Researcher: The surface this nanobody covers is a stretch of beta sheet and the side of a neighbouring helix, on the DRBM domain of ribonuclease 3 from Brucella suis biovar 1.

The target is: DAKTELQEWAHQQGNVHPVYAILSRSGPDHDPLFLVEVTVKGFAPEKGEGRSKRIAEQSAAEAMLYREGV

The starting binder is: QVQLQESGGGTVQPGGSLKLSCSAAPESISSFQSVGWFRQAPGQEREFVAGIIKIDGSTYYADSVKGRFTISRDNAMNAVYLQMNSVKAEDTAVYYCAADDLIVPFDWGYLIDYWGQGTQVTVSS

How do they meet?

Modeller: Mostly through the binder's CDR3, with residues numbered sequentially along each chain. Binder I103 forms backbone hydrogen bonds with Y20 and I22 of a target strand, while L102 nestles between sheet and helix. Binder L111 lies against target R25 and F34, and D100 and D113 form salt bridges with K53 on the target helix. The structures and binding effects here are all computed, none measured. Each candidate is compared with the parent, the best design up to that point.

Researcher: Does I103T compromise recognition of the target?

Modeller: Yes, predicted recognition is badly compromised. Besides its backbone bonds, binder I103 rests its side chain on target V19 and A21. With threonine, no reliable pose emerges. Its backbone could make the same bonds, so the smaller, more polar side chain probably covers that hydrophobic patch too poorly.

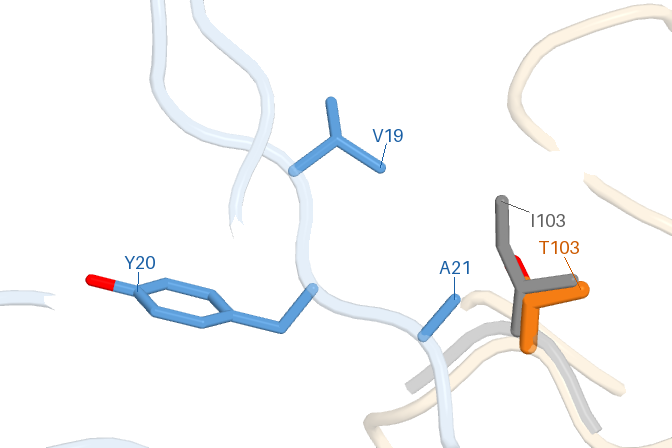
I103T beside target V19, Y20 and A21, with the old side chain gray, the new one orange and target residues blue. The close-ups each come from a single predicted structure, whose polar contacts are dashed; the discussion ignores those that don't recur across predictions.

Researcher: Is binding stronger or weaker with W108L+Y110W?

Modeller: Stronger, by prediction, and this becomes the parent. Binder W108 lies on target I22 and L23, whereas leucine only grazes L23 and S24. Binder Y110 has no lasting contact, but tryptophan settles against target R25, whose flat charged group suits an aromatic ring. Binder P105 and L111 also gain target I22, while L102 loses V36. Neither edit can take the credit alone.

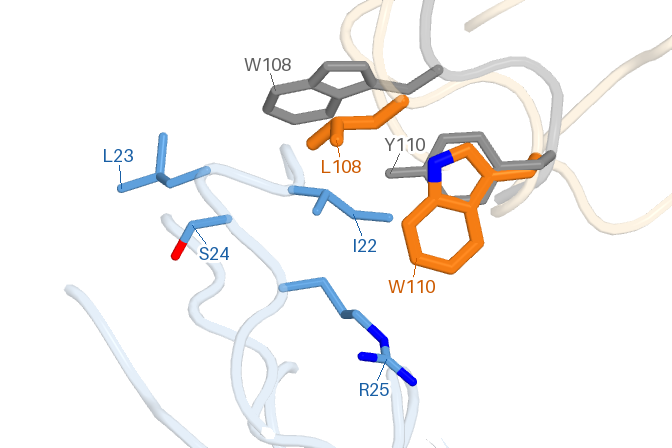
W108L+Y110W beside target I22, L23, S24 and R25.

Researcher: Is the interaction likely to be reinforced by L102M+D113G?

Modeller: Yes, it is predicted to be reinforced, and both edits carry forward. In the parent, binder L102 touches target Y20, I22 and E57. Methionine keeps these and adds A21, V36 and K53, plausibly because its longer, flexible chain fits between sheet and helix. Glycine gives up the salt bridge from binder D113 to target K53, so that bridge appears dispensable here.

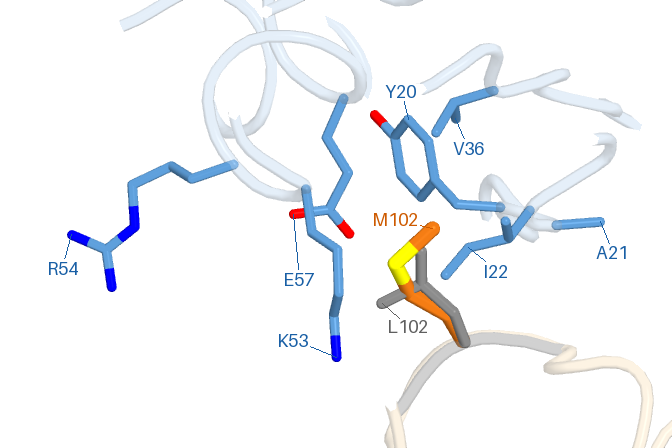
L102M among target Y20, A21, I22, V36, K53 and E57.

Researcher: True or false: I112L would outperform the parent in binding.

Modeller: True, it is expected to do better, and becomes the new parent. Either residue at binder position 112 only brushes target K53, and neighbouring L111 loses its contact with target I22. The contacts don't explain the gain.

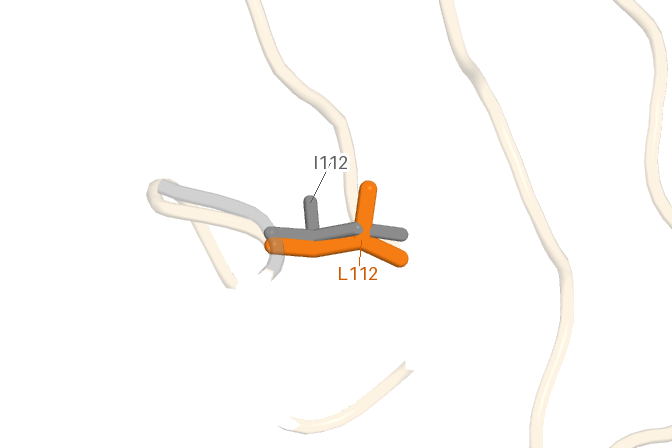
I112L, with no target residue close enough to be drawn.

Researcher: Suppose I claim that M102L+P105G binds about as well as the parent.

Modeller: False; predicted binding is far worse, so the parent stays. Binder M102 fills the pocket between sheet and helix and P105 rests on target I22, but the candidate has no dependable pose. Leucine serves at 102 in earlier designs, which casts suspicion on glycine loosening a loop that proline stiffens, though the pair doesn't prove it.

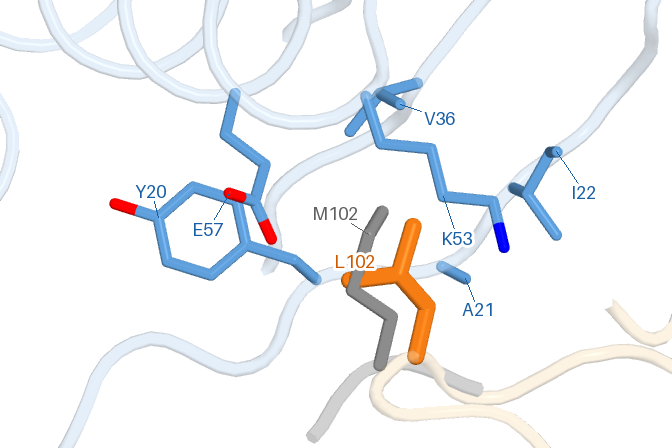
M102L beside target Y20, A21, I22, V36, K53 and E57.

Researcher: How does G113P alter the way the binder recognises the target?

Modeller: Modelled recognition worsens sharply. Proline, like glycine, scarcely reaches target K53, but binder M102 loses target A21. Proline restricts the backbone, so it may strain the base of CDR3 and shift the residues further along.

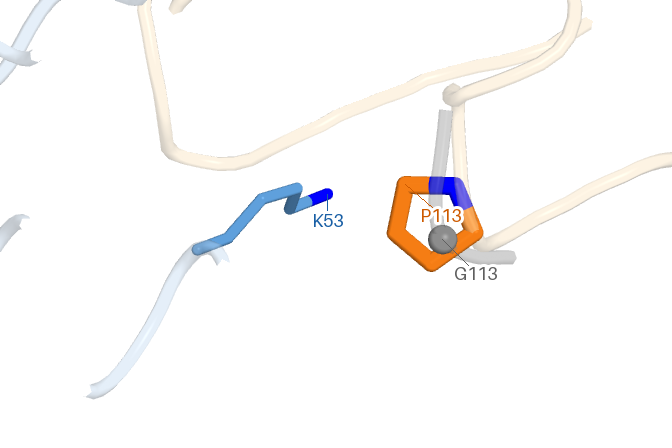
G113P near target K53.

Researcher: Is recognition compromised by F32L+W110Y?

Modeller: Yes, it is predicted to suffer. Binder position 32, in CDR1, makes no stable contact either way, and tyrosine at 110 lies on target R25 as tryptophan does. Target I22 gains binder L111 but loses P105. The smaller ring or an indirect effect from CDR1 could be responsible.

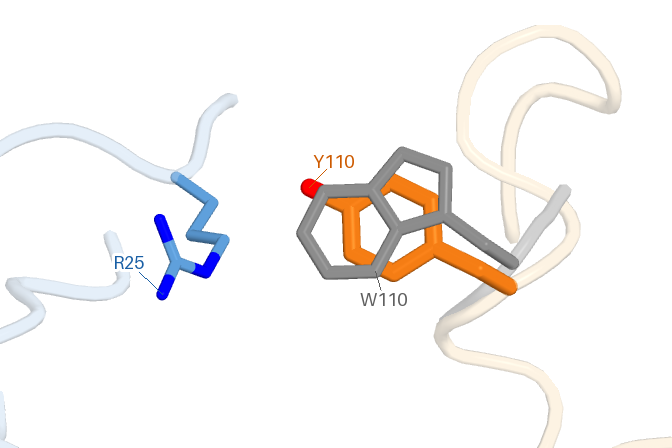
W110Y beside target R25.

Researcher: Which word fits binding with S28T+L111D, stronger or weaker?

Modeller: Much weaker, as modelled. Binder position 28 stays clear of the target. Aspartate at 111 keeps the backbone hydrogen bond to target K53 but loses leucine's packing on R25 and F34, and binder W110 comes off R25 too. The likeliest reading is that this spot needs hydrophobic cover, despite the positive charges nearby.

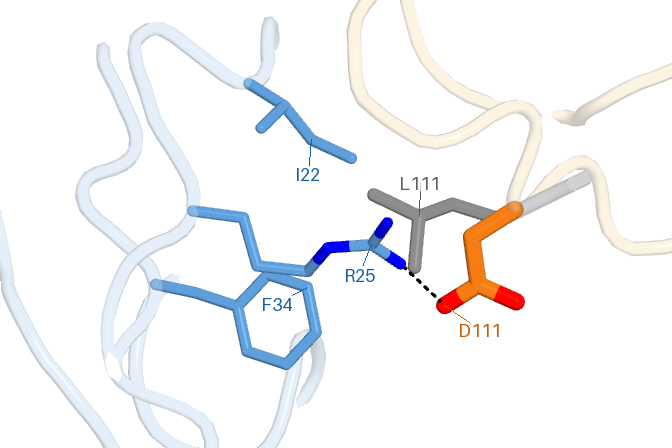
L111D beside target I22, R25 and F34.

Researcher: Is P105M likely to reinforce the interaction?

Modeller: No, the prediction has it severely undermined. Binder P105 sits against target I22, while methionine finds no lasting contact. Binder M102 also loses target A21, and L111 loses F34. Losses that far apart suggest proline shapes the whole loop.

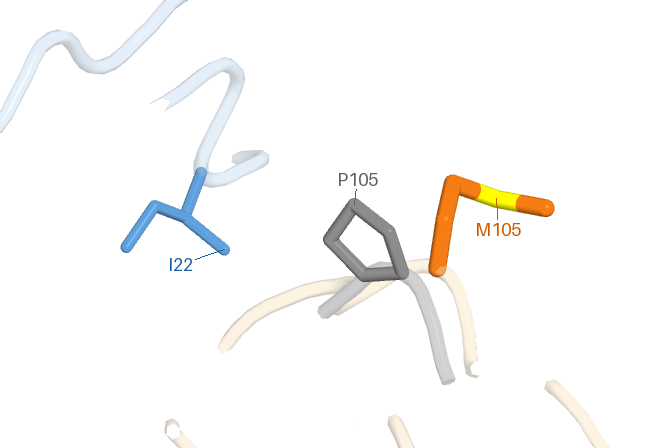
P105M near target I22.

Researcher: Would M102S+W110K outperform the parent, true or false?

Modeller: False, it is expected to underperform. Serine at binder 102 hydrogen-bonds to target E57 but keeps only Y20 of methionine's packing partners. Lysine at 110 forms a salt bridge with target D29, yet puts a positive charge beside R25, where tryptophan lies in the parent. Binder L108 gains R25, while L111 loses both R25 and its bond to K53. The new polar contacts apparently don't repay the losses.

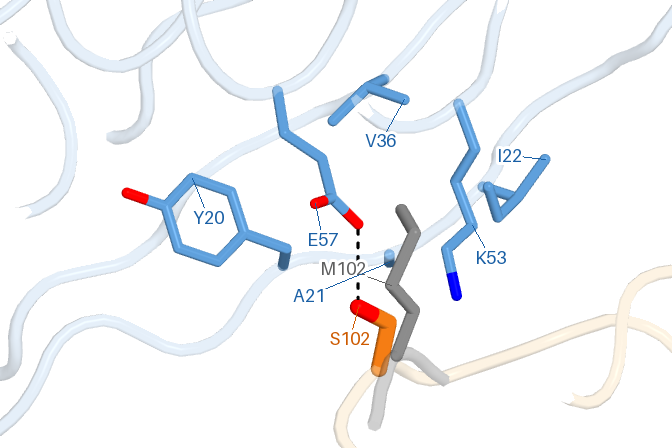
M102S among target Y20, A21, I22, V36, K53 and E57.

Researcher: My claim is that P105I+L112N and the parent bind about equally.

Modeller: False; the candidate is predicted to bind far worse, and has no trustworthy pose. In the parent, binder P105 touches target I22 and L112 skims K53. Isoleucine is hydrophobic but lacks proline's backbone constraint, and asparagine makes 112 polar. Either could unsettle the loop.

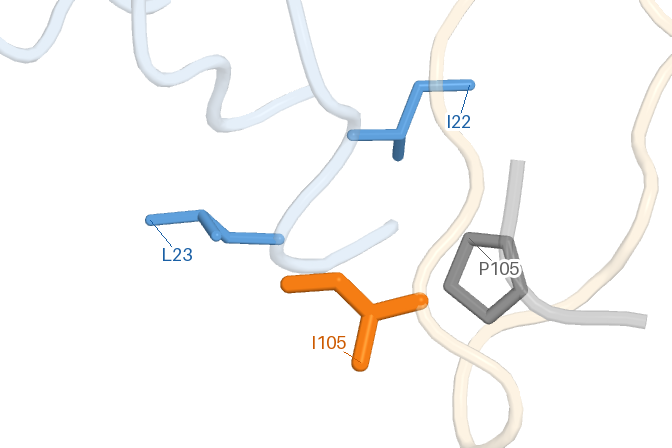
P105I near target I22 and L23.

Researcher: What does M102R+L108F do to recognition?

Modeller: Predicted recognition deteriorates greatly, with no convincing placement of the binder. Binder L108 only grazes target I22, whereas M102 is deeply engaged. Arginine would bring a charge into that largely hydrophobic pocket, although phenylalanine's bulk may also contribute.

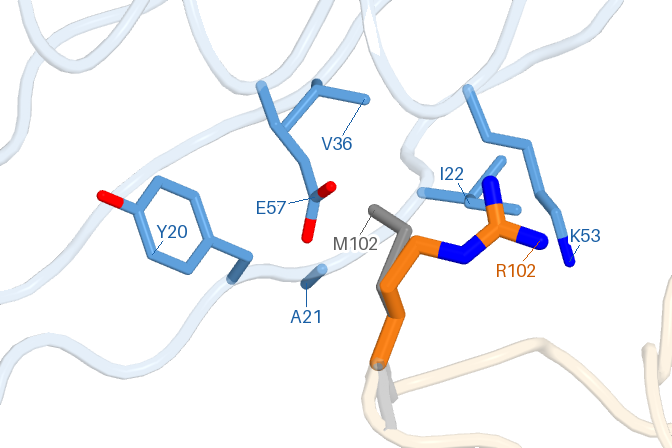
M102R laid onto the parent's pose, among target Y20, A21, I22, V36, K53 and E57.

Researcher: Does Q33N+L108P harm recognition?

Modeller: Yes, severely in the prediction, leaving no reliable pose. Binder Q33, in CDR1, leans on target V19, and the shorter asparagine might fall short of it. L108 has little contact to lose, but proline there could bend CDR3 unfavorably. The effects can't be separated.

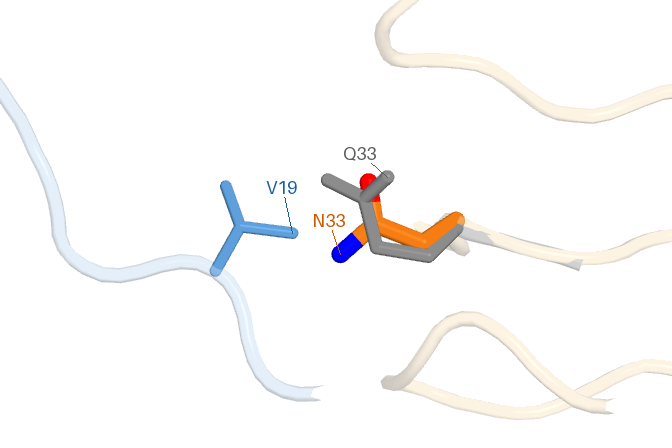
Q33N laid onto the parent's pose, near target V19.

Researcher: Stronger or weaker binding for M102P+V104F?

Modeller: Far weaker by computation, and the pose is uncertain. Binder M102 and V104 both touch target I22 and flank the strand-pairing I103. Proline would give up methionine's reach and could distort that pairing, while phenylalanine may be too large for valine's place.

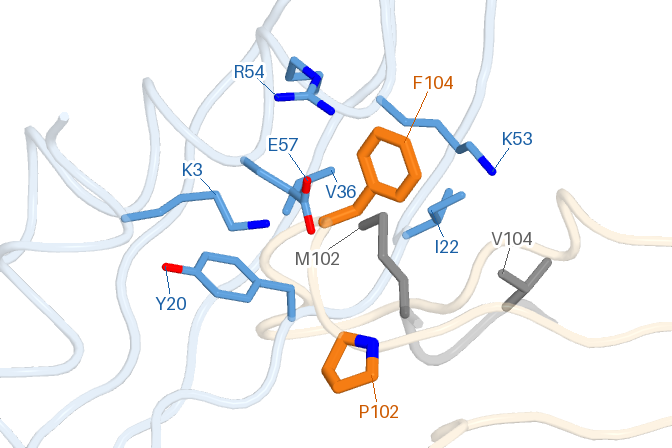
M102P+V104F laid onto the parent's pose, near target Y20, I22, V36, K53 and E57.

Researcher: Should we expect L108T+G113R to reinforce the interaction?

Modeller: No, expect it to be heavily undermined; the model settles on no firm pose. Binder L108 and G113 have only glancing contact with target I22 and K53 respectively, so lost contacts explain little. Arginine might repel K53, or threonine might alter the loop.

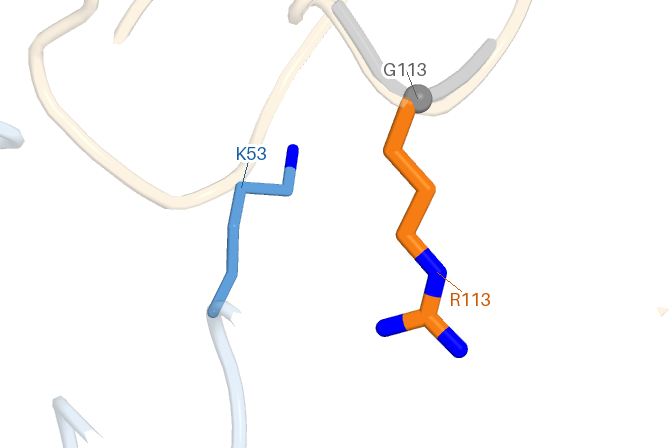
G113R near target K53.

Researcher: True or false: M102R alone would beat the parent.

Modeller: False, it is predicted to fall far short, again without a credible pose. This edit is therefore damaging even without L108F. Binder M102 lies among target Y20, A21, I22 and V36, and arginine's bulky charged tip probably fits poorly there, with E57 offering no evident rescue and K53 carrying the same charge.

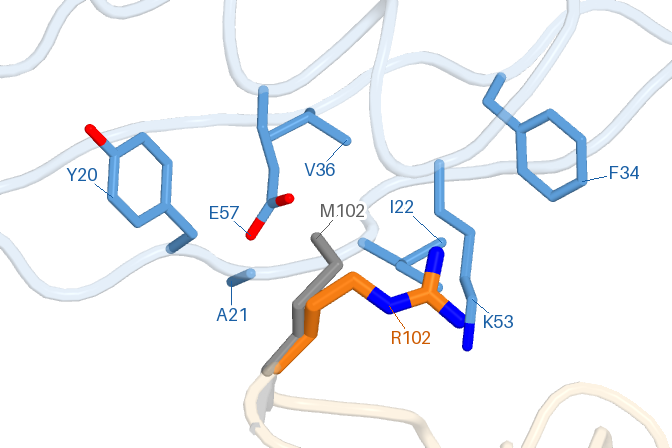
M102R laid onto the parent's pose, near target Y20, A21, I22, F34, V36, K53 and E57.

Researcher: Say I claim that W110E and the parent bind about equally.

Modeller: True, about equally in the prediction, and the parent is kept. Glutamate at binder 110 loses tryptophan's contact with target R25 and makes no stable one of its own, while binder L111 regains target I22. A negative charge near R25 might compensate, but no salt bridge appears.

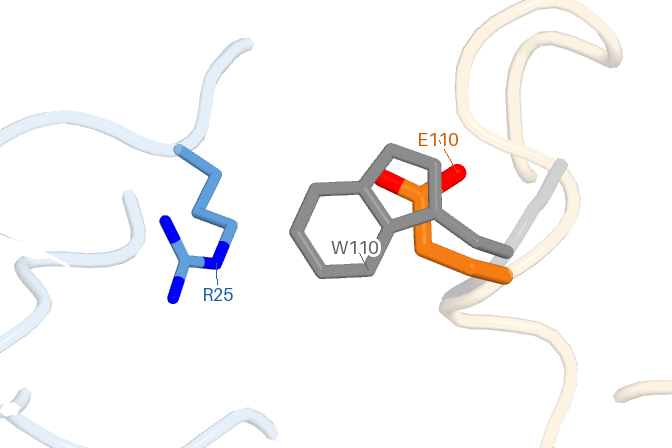
W110E near target R25.

Researcher: How does recognition change with P105F?

Modeller: It is predicted to worsen greatly. Phenylalanine at binder 105 fails to keep proline's contact with target I22, and binder L111 slips off target F34. As with methionine, a larger hydrophobic side chain seems no substitute for proline's hold on the backbone.

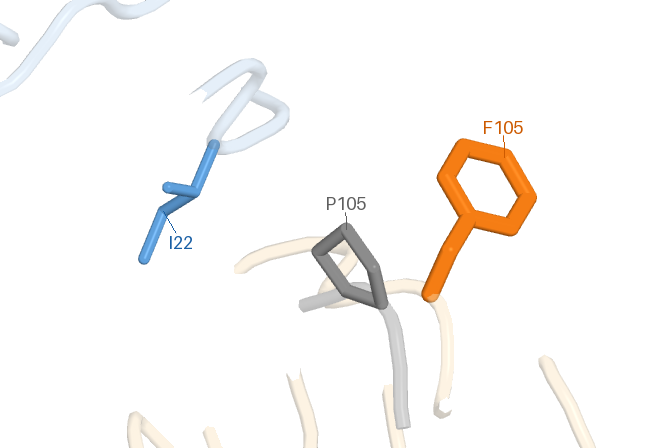
P105F near target I22.

Researcher: Does W110I compromise recognition?

Modeller: Yes, modelled recognition declines. Isoleucine at binder 110 loses the contact with target R25 and gains nothing. Glutamate loses it too without penalty, so that loss can't be the whole explanation. Perhaps isoleucine offers neither a broad ring nor an opposite charge to suit the arginine.

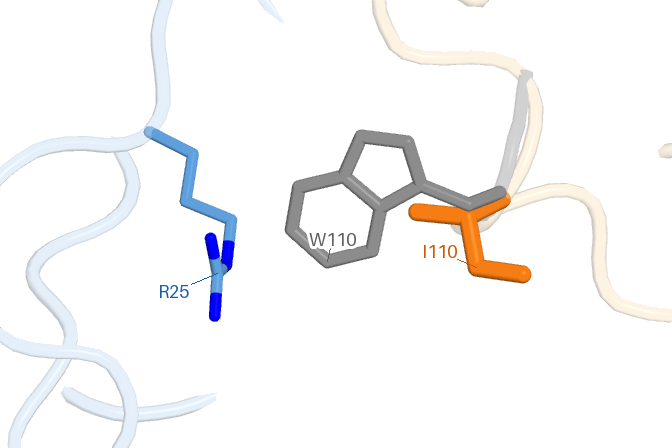
W110I near target R25.

Researcher: Which design comes out best overall?

Modeller: The one carrying L102M+W108L+Y110W+I112L+D113G. It has a confidently modelled interface and is predicted to bind far better than the start.

Its sequence is: QVQLQESGGGTVQPGGSLKLSCSAAPESISSFQSVGWFRQAPGQEREFVAGIIKIDGSTYYADSVKGRFTISRDNAMNAVYLQMNSVKAEDTAVYYCAADDMIVPFDLGWLLGYWGQGTQVTVSS

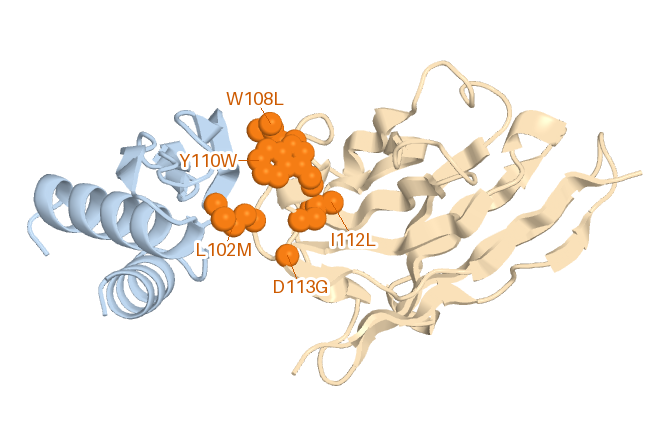
The final complex, with the target pale blue, the binder pale orange and side chains that differ from the start as orange spheres.

Researcher: What does this target want from a binder?

Modeller: The predictions favor a well-shaped CDR3 that pairs with the target strand at Y20 and I22 and covers the hydrophobic surface around it. On the binder, that means isoleucine at 103 over target V19 and A21, flexible methionine at 102 between sheet and helix, proline at 105 against I22, and leucine at 111 on R25 and F34. Binder Q33, V104 and the D100 salt bridge to target K53 complete the interface, though none is varied alone.

At the binder's margins, the predictions favor tryptophan or glutamate at 110 near target R25, and leucine over isoleucine at 112. Leucine at 108 and glycine at 113 each arrive as half of a successful pair. The changes to avoid are arginine at 102, threonine at 103, proline at 113, replacing P105 and, less certainly, putting a charge at 111.